# A minibinder for a helical patch of IMP3

The surface covered by the binder was formed by two target helices and the loop between them, with hydrophobic side chains lying among lysines and acidic residues. It belonged to U3 small nucleolar ribonucleoprotein protein IMP3, from Ecdysozoa. Nothing was measured experimentally: all structures and binding effects were computational predictions.

Target sequence: MVRKLKFHEKKLLKKVDFIAWEADNNLHEIKIMKKYHLKKREEYTLYNKISREIREVARKIKTLDQNDPFRTECSSKLLEKCYILGLIPTKWDLALVDKITASSFCRRRLPVMMVKTKMAENIKAATEFIEQGHVRIGPDLVKDPAFLVSRYLEDFITWVDTSAIRKHVLNYNDEVSLVFLLIVAKFR

Starting binder, 68 residues: MTLREFLEKAREALEKYERNGNPGYLEMAMWFLNELEADMDDLEVDDAGLEAEMKALRAVVKAKQKQQ

Here is the predicted structure of the unmutated complex.
Amino acid sequence: MVRKLKFHEKKLLKKVDFIAWEADNNLHEIKIMKKYHLKKREEYTLYNKISREIREVARKIKTLDQNDPFRTECSSKLLEKCYILGLIPTKWDLALVDKITASSFCRRRLPVMMVKTKMAENIKAATEFIEQGHVRIGPDLVKDPAFLVSRYLEDFITWVDTSAIRKHVLNYNDEVSLVFLLIVAKFR
Amino acid sequence: MTLREFLEKAREALEKYERNGNPGYLEMAMWFLNELEADMDDLEVDDAGLEAEMKALRAVVKAKQKQQ
Repeated sequence: MVRKLKFHEKKLLKKVDFIAWEADNNLHEIKIMKKYHLKKREEYTLYNKISREIREVARKIKTLDQNDPFRTECSSKLLEKCYILGLIPTKWDLALVDKITASSFCRRRLPVMMVKTKMAENIKAATEFIEQGHVRIGPDLVKDPAFLVSRYLEDFITWVDTSAIRKHVLNYNDEVSLVFLLIVAKFR
Repeated sequence: MTLREFLEKAREALEKYERNGNPGYLEMAMWFLNELEADMDDLEVDDAGLEAEMKALRAVVKAKQKQQ
């Protein structure tokens, strides 16, 4: 599932794509799209736009009085959201927000996370598994390779099987023995 | 953050601007109002009271921005 766009963001993005396309952004865009297997240019443009907006609000927060509890609260809320989304490694330093780029979002895509956790060998294979309906996140089947995985959801990426996902944890401990028994029964 | 929390943060930012003159707070107030409006549009919220409060506060913030 592609991250939900606000209506205002969708409208602005279409205008930029149609009217104000710049040639030098094409080379970097193509490199990123190939590296992370993005299917649509709009995905990269969206990630880039959101990363810029996040950095802009961080810049605004930096202009506030340093000892003001209001600044601290705004900073904490922004950092927490970025951290939960997996865009920054810790939530204590507003300067980390300056490093958020479109690549930060691409690394949170479901196929990329599957490769990181060694559920798939490469992004192409992971994408195929997702599109074929072999992957769940918690109770939900996910067929959208553009799904962005939050830190809350990282540990809940699992394979779909015949025994349903909620039984996966129980069978995980005994999975080898069950498969072994089925194999042995076939050769007996 | 709830929709009402966005509105209240915009009010807090405006009040701080009025006390200290730091234009960053005025910019933050406008930012919270813009996010509130976008979220209300996305969620198709039908709360005439919230919308009226948002529009009233936006008018005040815009007037202050012109005076900077």

Each design was built from the incumbent, the best binder so far, and compared with it. All substitutions were in the binder.

## 1. p.Ala13Leu + p.Glu27Arg

Predicted binding was sharply reduced, and the binder could not be placed reliably. Its Ala13, in helix 1, had rested against target Phe70, and its Glu27, in helix 2, against target Lys60. Leucine may have crowded the phenyl ring, or arginine may have repelled the lysine. The starting binder remained the incumbent.

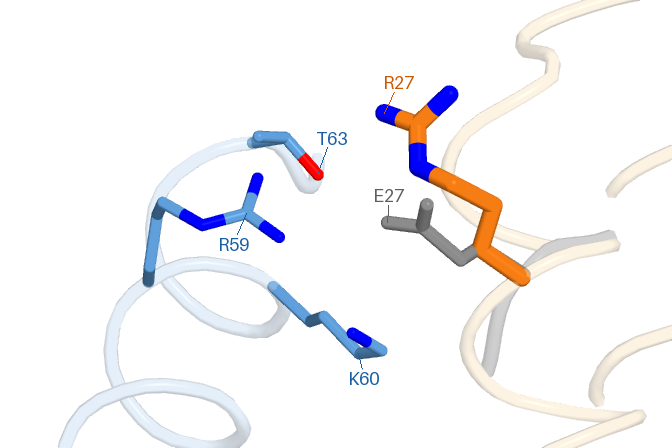
p.Glu27Arg overlaid on the earlier pose, with the old side chain gray, the new one orange, and target Arg59, Lys60 and Thr63 blue. The close-ups each come from a single predicted structure, whose polar contacts are dashed; only those that persist from model to model count as bonds in the text.

## 2. p.Glu12Lys + p.Asp42Asn

This design ranked far worse and was discarded. Binder Glu12, in helix 1, had touched target Phe70 close to the like charge of target Glu73, while binder Asp42, in helix 2, only grazed target Phe7. Lysine might have been expected to relieve the repulsion, so the contacts did not explain why no dependable pose emerged.

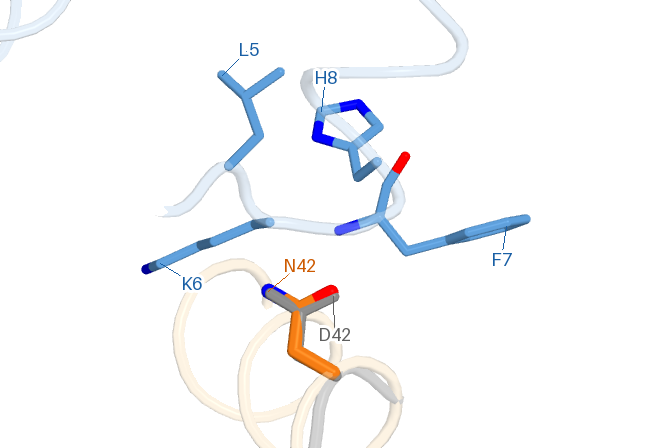
p.Asp42Asn overlaid on the earlier pose, with target Leu5, Lys6, Phe7 and His8.

## 3. p.Met28Leu + p.Trp31Leu

The pair greatly reduced predicted binding and was dropped. On binder helix 2, Met28 had reached target Lys60, Ile61, Leu64 and Cys74, and Trp31 had covered target Val57. The variant's pose was uncertain. Leucine preserves hydrophobicity but lacks methionine's flexible reach and tryptophan's broad face, so either replacement could have spoiled the fit.

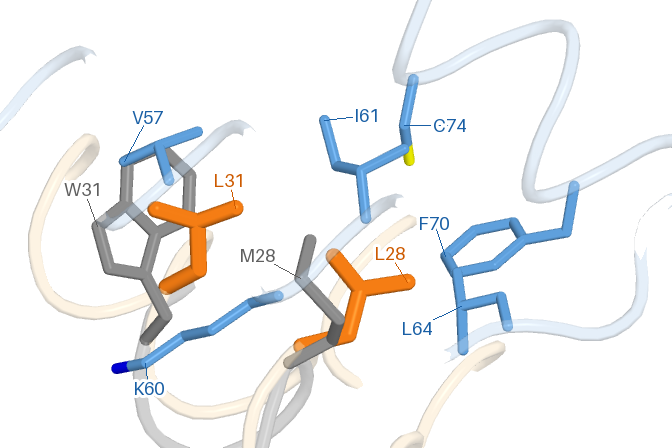
p.Met28Leu + p.Trp31Leu, with target Val57, Lys60, Ile61, Leu64, Phe70 and Cys74.

## 4. p.Glu15Arg + p.Asp39Glu

The design ranked worse, leaving the incumbent in place. Neither binder position, 15 in helix 1 or 39 in helix 2, held a persistent contact with the target before or after. The interface offered no explanation for the decline.

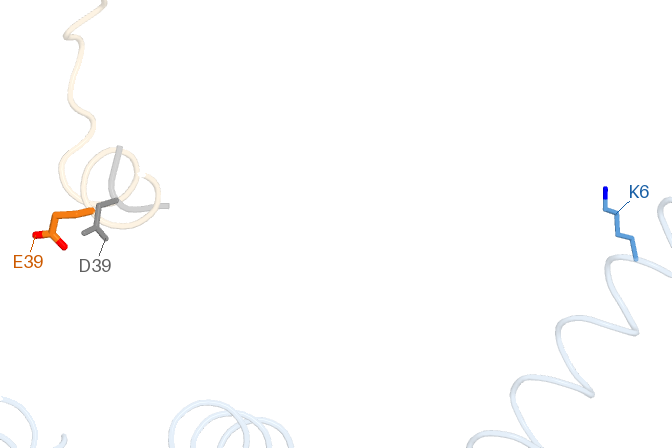
p.Asp39Glu, with target Lys6.

## 5. p.Gly24Lys + p.Glu35Asp

A large reduction in predicted binding ruled this design out. Binder Gly24, in helix 2, had just brushed target Thr63 and Leu64, while Glu35, farther along that helix, had no stable partner on the target. No trustworthy pose resulted. There may have been too little room for lysine, although aspartate, a poorer helix former than glutamate, could also have contributed.

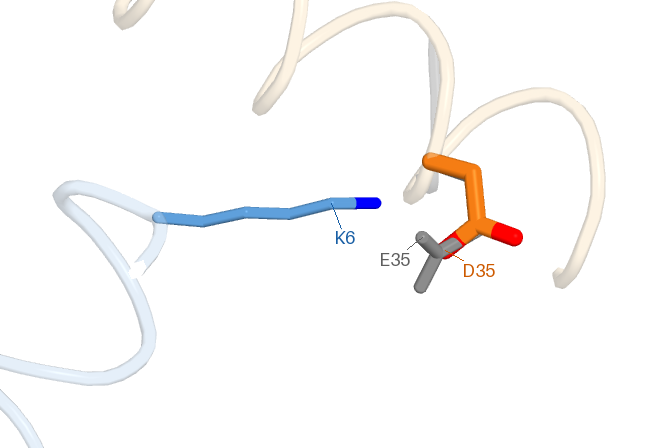
p.Glu35Asp overlaid on the earlier pose, with target Lys6.

## 6. p.Tyr25Gly + p.Glu35Gln

This combination ranked much worse and was not kept. Tyr25, in binder helix 2, had lain against target Leu64, Asp65, Asp68 and Phe70, hydrogen bonding to the Asp65 backbone and to Asp68. Glycine removed both the ring and its hydroxyl. That seemed a likelier reason for the unresolved pose than neutralizing the unengaged binder Glu35, though the two were not separated.

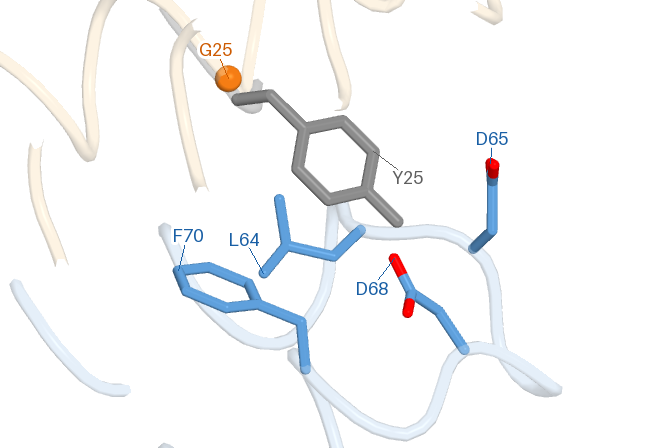
p.Tyr25Gly overlaid on the earlier pose, with target Leu64, Asp65, Asp68 and Phe70.

## 7. p.Lys9Ile + p.Glu27Phe

Predicted binding was improved, and this design became the incumbent. In binder helix 1, Ile9 gave up the lysine's salt bridge to target Glu73 but made packing contacts with Phe70 and Glu73. Phe27 spread across target Glu56, Val57 and Lys60, where glutamate had met only Lys60. A phenyl ring plausibly suited the valine and the hydrocarbon stems of its charged neighbors.

The pose also shifted. Binder Trp31 gained target Leu78, binder Phe32 gained target Lys77, and binder Glu35 formed a salt bridge with target Lys81. Meanwhile, target Asp65 lost its hydrogen bonds to binder Asn20 and Asn22 and its packing with binder Tyr25. Broader nonpolar contact apparently outweighed these losses, but neither substitution could be credited alone.

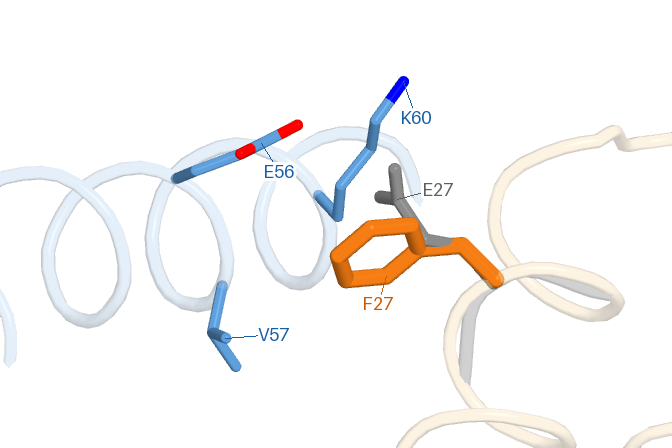
p.Glu27Phe, with the old binder overlaid on the new pose, beside target Glu56, Val57 and Lys60.

## 8. p.Ala13Gly + p.Asp39Glu

The pair ranked better and was carried forward. Binder Gly13 only skimmed target Phe70, and Glu39 lost the aspartate's faint contact with target Lys81. Elsewhere, binder Met28 traded target Leu64 for Phe70, and binder Phe6 replaced Met1 against target Lys77.

Removing the methyl at position 13 may have let Phe70 settle differently, consistent with the poor showing of bulkier leucine in design 1. However, p.Asp39Glu had now appeared in both a decline and a gain, and neither effect was isolated.

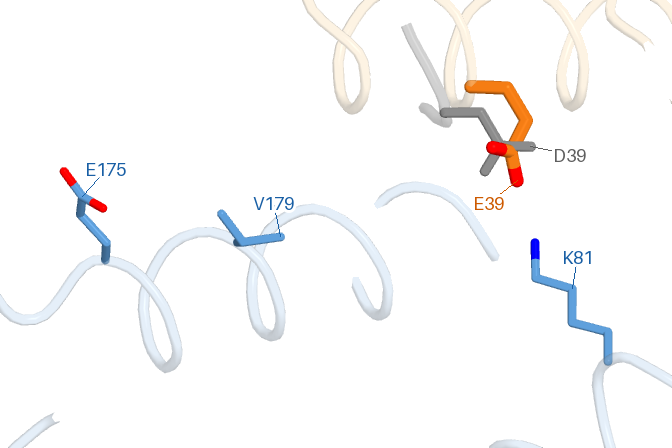
p.Asp39Glu, with target Lys81, Glu175 and Val179.

## 9. p.Lys16Asn + p.Phe27Lys

Predicted binding fell steeply, so the incumbent stayed. Lys16, in binder helix 1, had lain along target Asp68 and Phe70 and formed a salt bridge with Asp68, which the shorter, neutral asparagine could not reproduce. Lys27 replaced the ring over target Glu56, Val57 and Lys60 with a positive charge. Either change could account for the lack of a credible pose.

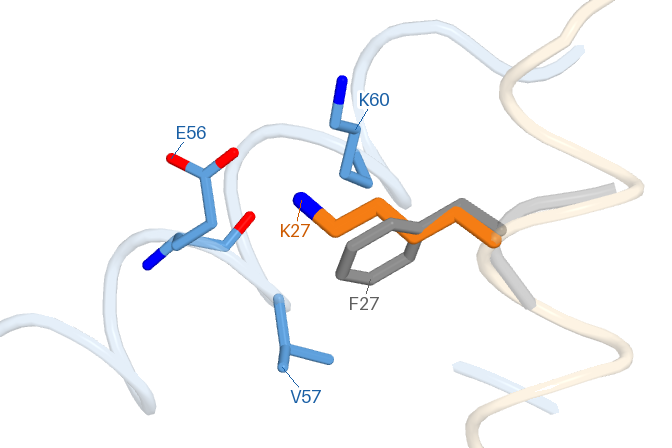
p.Phe27Lys overlaid on the earlier pose, with target Glu56, Val57 and Lys60.

## 10. p.Phe27Thr + p.Ala63Glu

This design was set aside after ranking far worse. Binder Thr27 still reached target Lys60 but lost Glu56 and Val57. Binder position 63, in helix 3, made no lasting target contact as either residue. The smaller footprint at position 27 was the likelier cause, although an indirect effect of Glu63 remained possible.

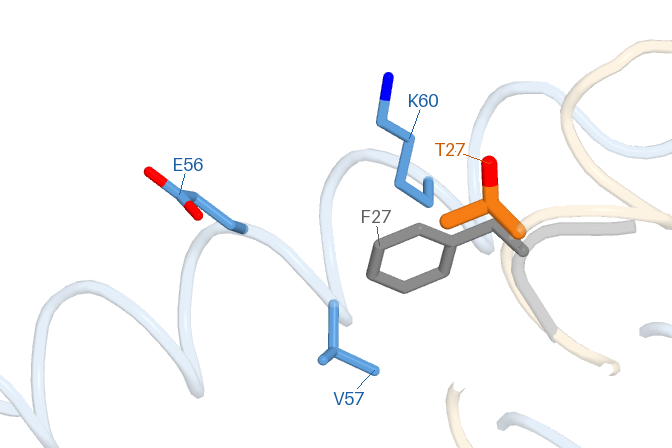
p.Phe27Thr, with target Glu56, Val57 and Lys60.

## 11. p.Glu12Lys + p.Asp41Glu

Predicted binding was essentially unchanged, and the incumbent was retained. Binder Lys12 kept the contact with target Phe70 and removed a like-charge pairing, by now with target Asp68. Binder position 41, in helix 2, remained unengaged. Relieving the repulsion brought no evident benefit, but lysine was tolerated here, so design 2 did not reflect a general intolerance of it.

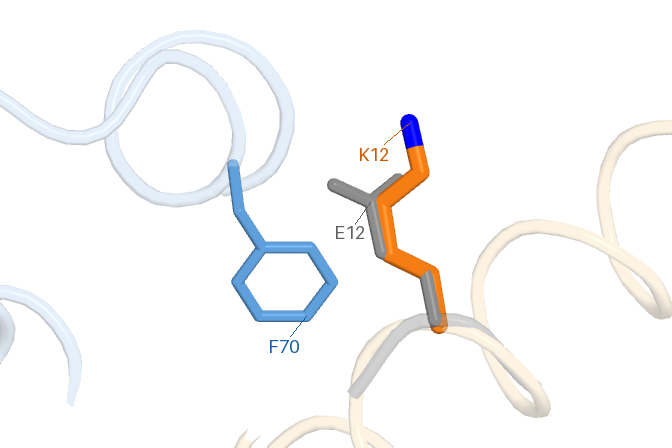
p.Glu12Lys, with target Phe70.

## 12. p.Phe27His + p.Met28Gln

These substitutions ranked much worse and were abandoned. Binder Phe27 had covered target Glu56, Val57 and Lys60, while binder Met28 had nestled among target Val57, Ile61, Phe70 and Cys74. Histidine and glutamine kept roughly similar shapes but brought polar groups, which are costly to bury without hydrogen-bond partners. That may explain why the model found no convincing placement.

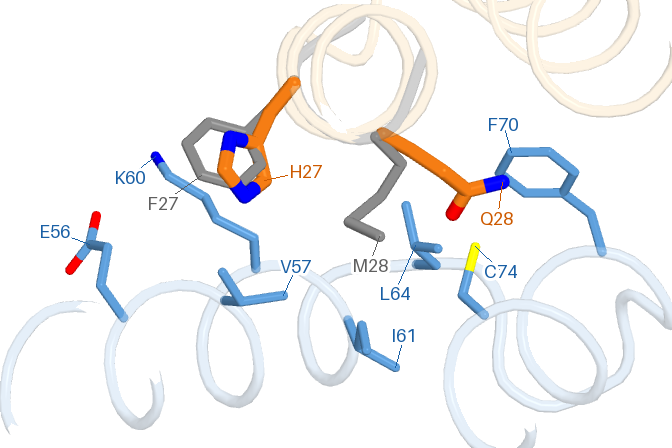
p.Phe27His + p.Met28Gln overlaid on the earlier pose, with target Glu56, Val57, Lys60, Ile61, Phe70 and Cys74.

## 13. p.Tyr25Lys + p.Trp31Phe

Predicted binding was heavily reduced, and neither substitution was kept. Binder Tyr25 had joined packing against target Leu64, Asp68 and Phe70 with hydrogen bonds to the loop. Binder Trp31 had spanned target Val57, Lys77 and Leu78. With no reliable pose, the cause could only be inferred: lysine offered a complementary charge but no ring, and phenylalanine offered less area than tryptophan.

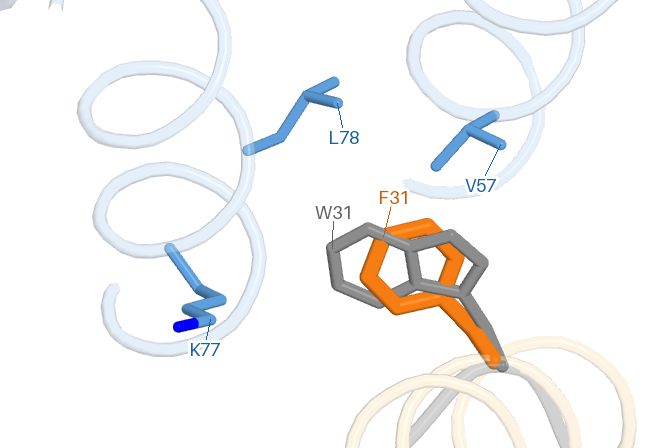
p.Trp31Phe overlaid on the earlier pose, with target Val57, Lys77 and Leu78.

## 14. p.Phe6Met + p.Met28Tyr

The design ranked far below the incumbent and went no further. Phe6, in binder helix 1, had leaned on target Lys77, and binder Met28 had occupied the hollow lined by target Val57, Ile61, Phe70 and Cys74. The new pose was indeterminate. Tyrosine may have been too bulky and rigid for that hollow, though losing the ring at position 6 could also have mattered.

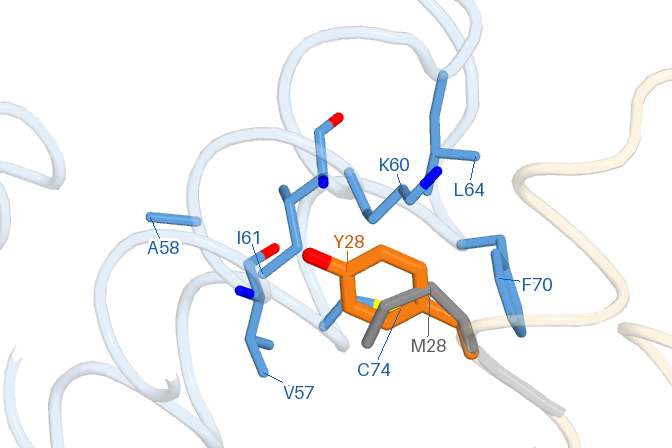
p.Met28Tyr overlaid on the earlier pose, with target Val57, Lys60, Ile61, Leu64, Phe70 and Cys74.

## 15. p.Phe32Leu + p.Asp42Arg

Predicted binding improved, making this the new incumbent. In binder helix 2, Leu32 preserved the phenylalanine's contacts with target Cys74 and Lys77 and added Phe70. Binder position 42 had no consistent target contact before or after. The compact leucine may have fitted better beside Phe70, but a contribution from the charge reversal could not be excluded.

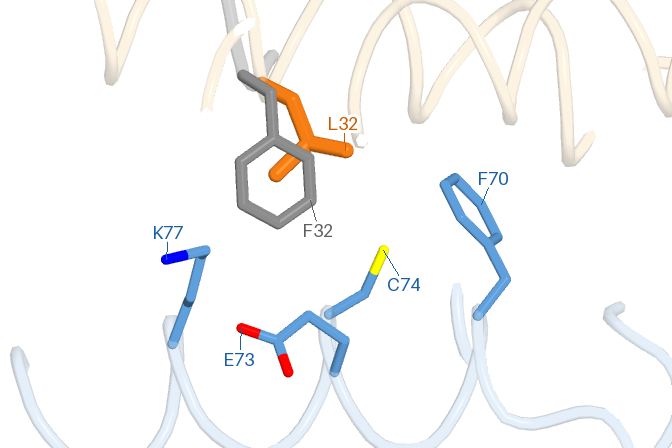
p.Phe32Leu, with target Phe70, Glu73, Cys74 and Lys77.

## The resulting binder

Design 15 was the best overall, ranking far better than the start, with a confidently predicted interface. It carried p.Lys9Ile + p.Ala13Gly + p.Glu27Phe + p.Phe32Leu + p.Asp39Glu + p.Asp42Arg.

Final sequence: MTLREFLEIAREGLEKYERNGNPGYLFMAMWLLNELEAEMDRLEVDDAGLEAEMKALRAVVKAKQKQQ

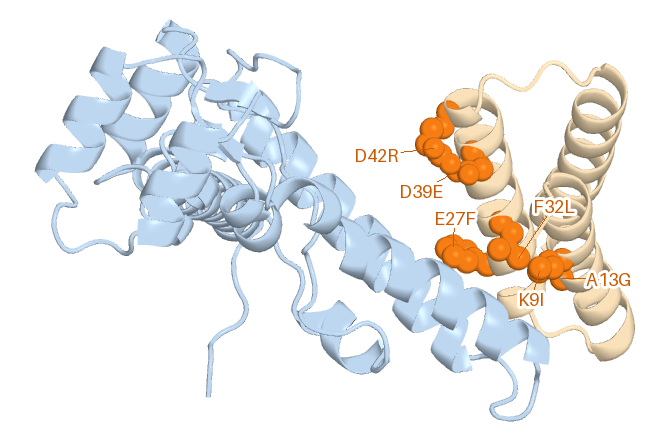
The final complex, with the target pale blue, the binder pale orange, and side chains that differ from the start as orange spheres.

## What the predictions favored

Because substitutions came in pairs, preferences at single positions remained inferences. Binder helix 2 carried most of the interface. The predictions favored slender, nonpolar Met28 among target Val57, Ile61, Phe70 and Cys74, with aliphatic Leu32 alongside. Around them they favored aromatics: binder Phe27 over target Glu56, Val57 and Lys60; binder Trp31 across target Val57, Lys77 and Leu78; and binder Tyr25, hydrogen bonded to the target loop.

From binder helix 1, nonpolar Ile9 and minimal Gly13 appeared to suit target Phe70, while Phe6 and the terminal Met1 met target Lys77. Polar contacts lined the rim: binder Lys16 and Glu35 formed salt bridges with target Asp68 and Lys81, respectively, and binder Asn22 hydrogen bonded to the backbone of target Thr63.

The predictions argued against bulk at binder positions 13 and 24, polar or charged residues at 27, and smaller side chains at 31. They also discouraged losing the ring at 25, shortening and neutralizing Lys16, or making 28 branched, polar or aromatic. Overall, they favored closely fitted hydrophobic contact, edged by complementary charges.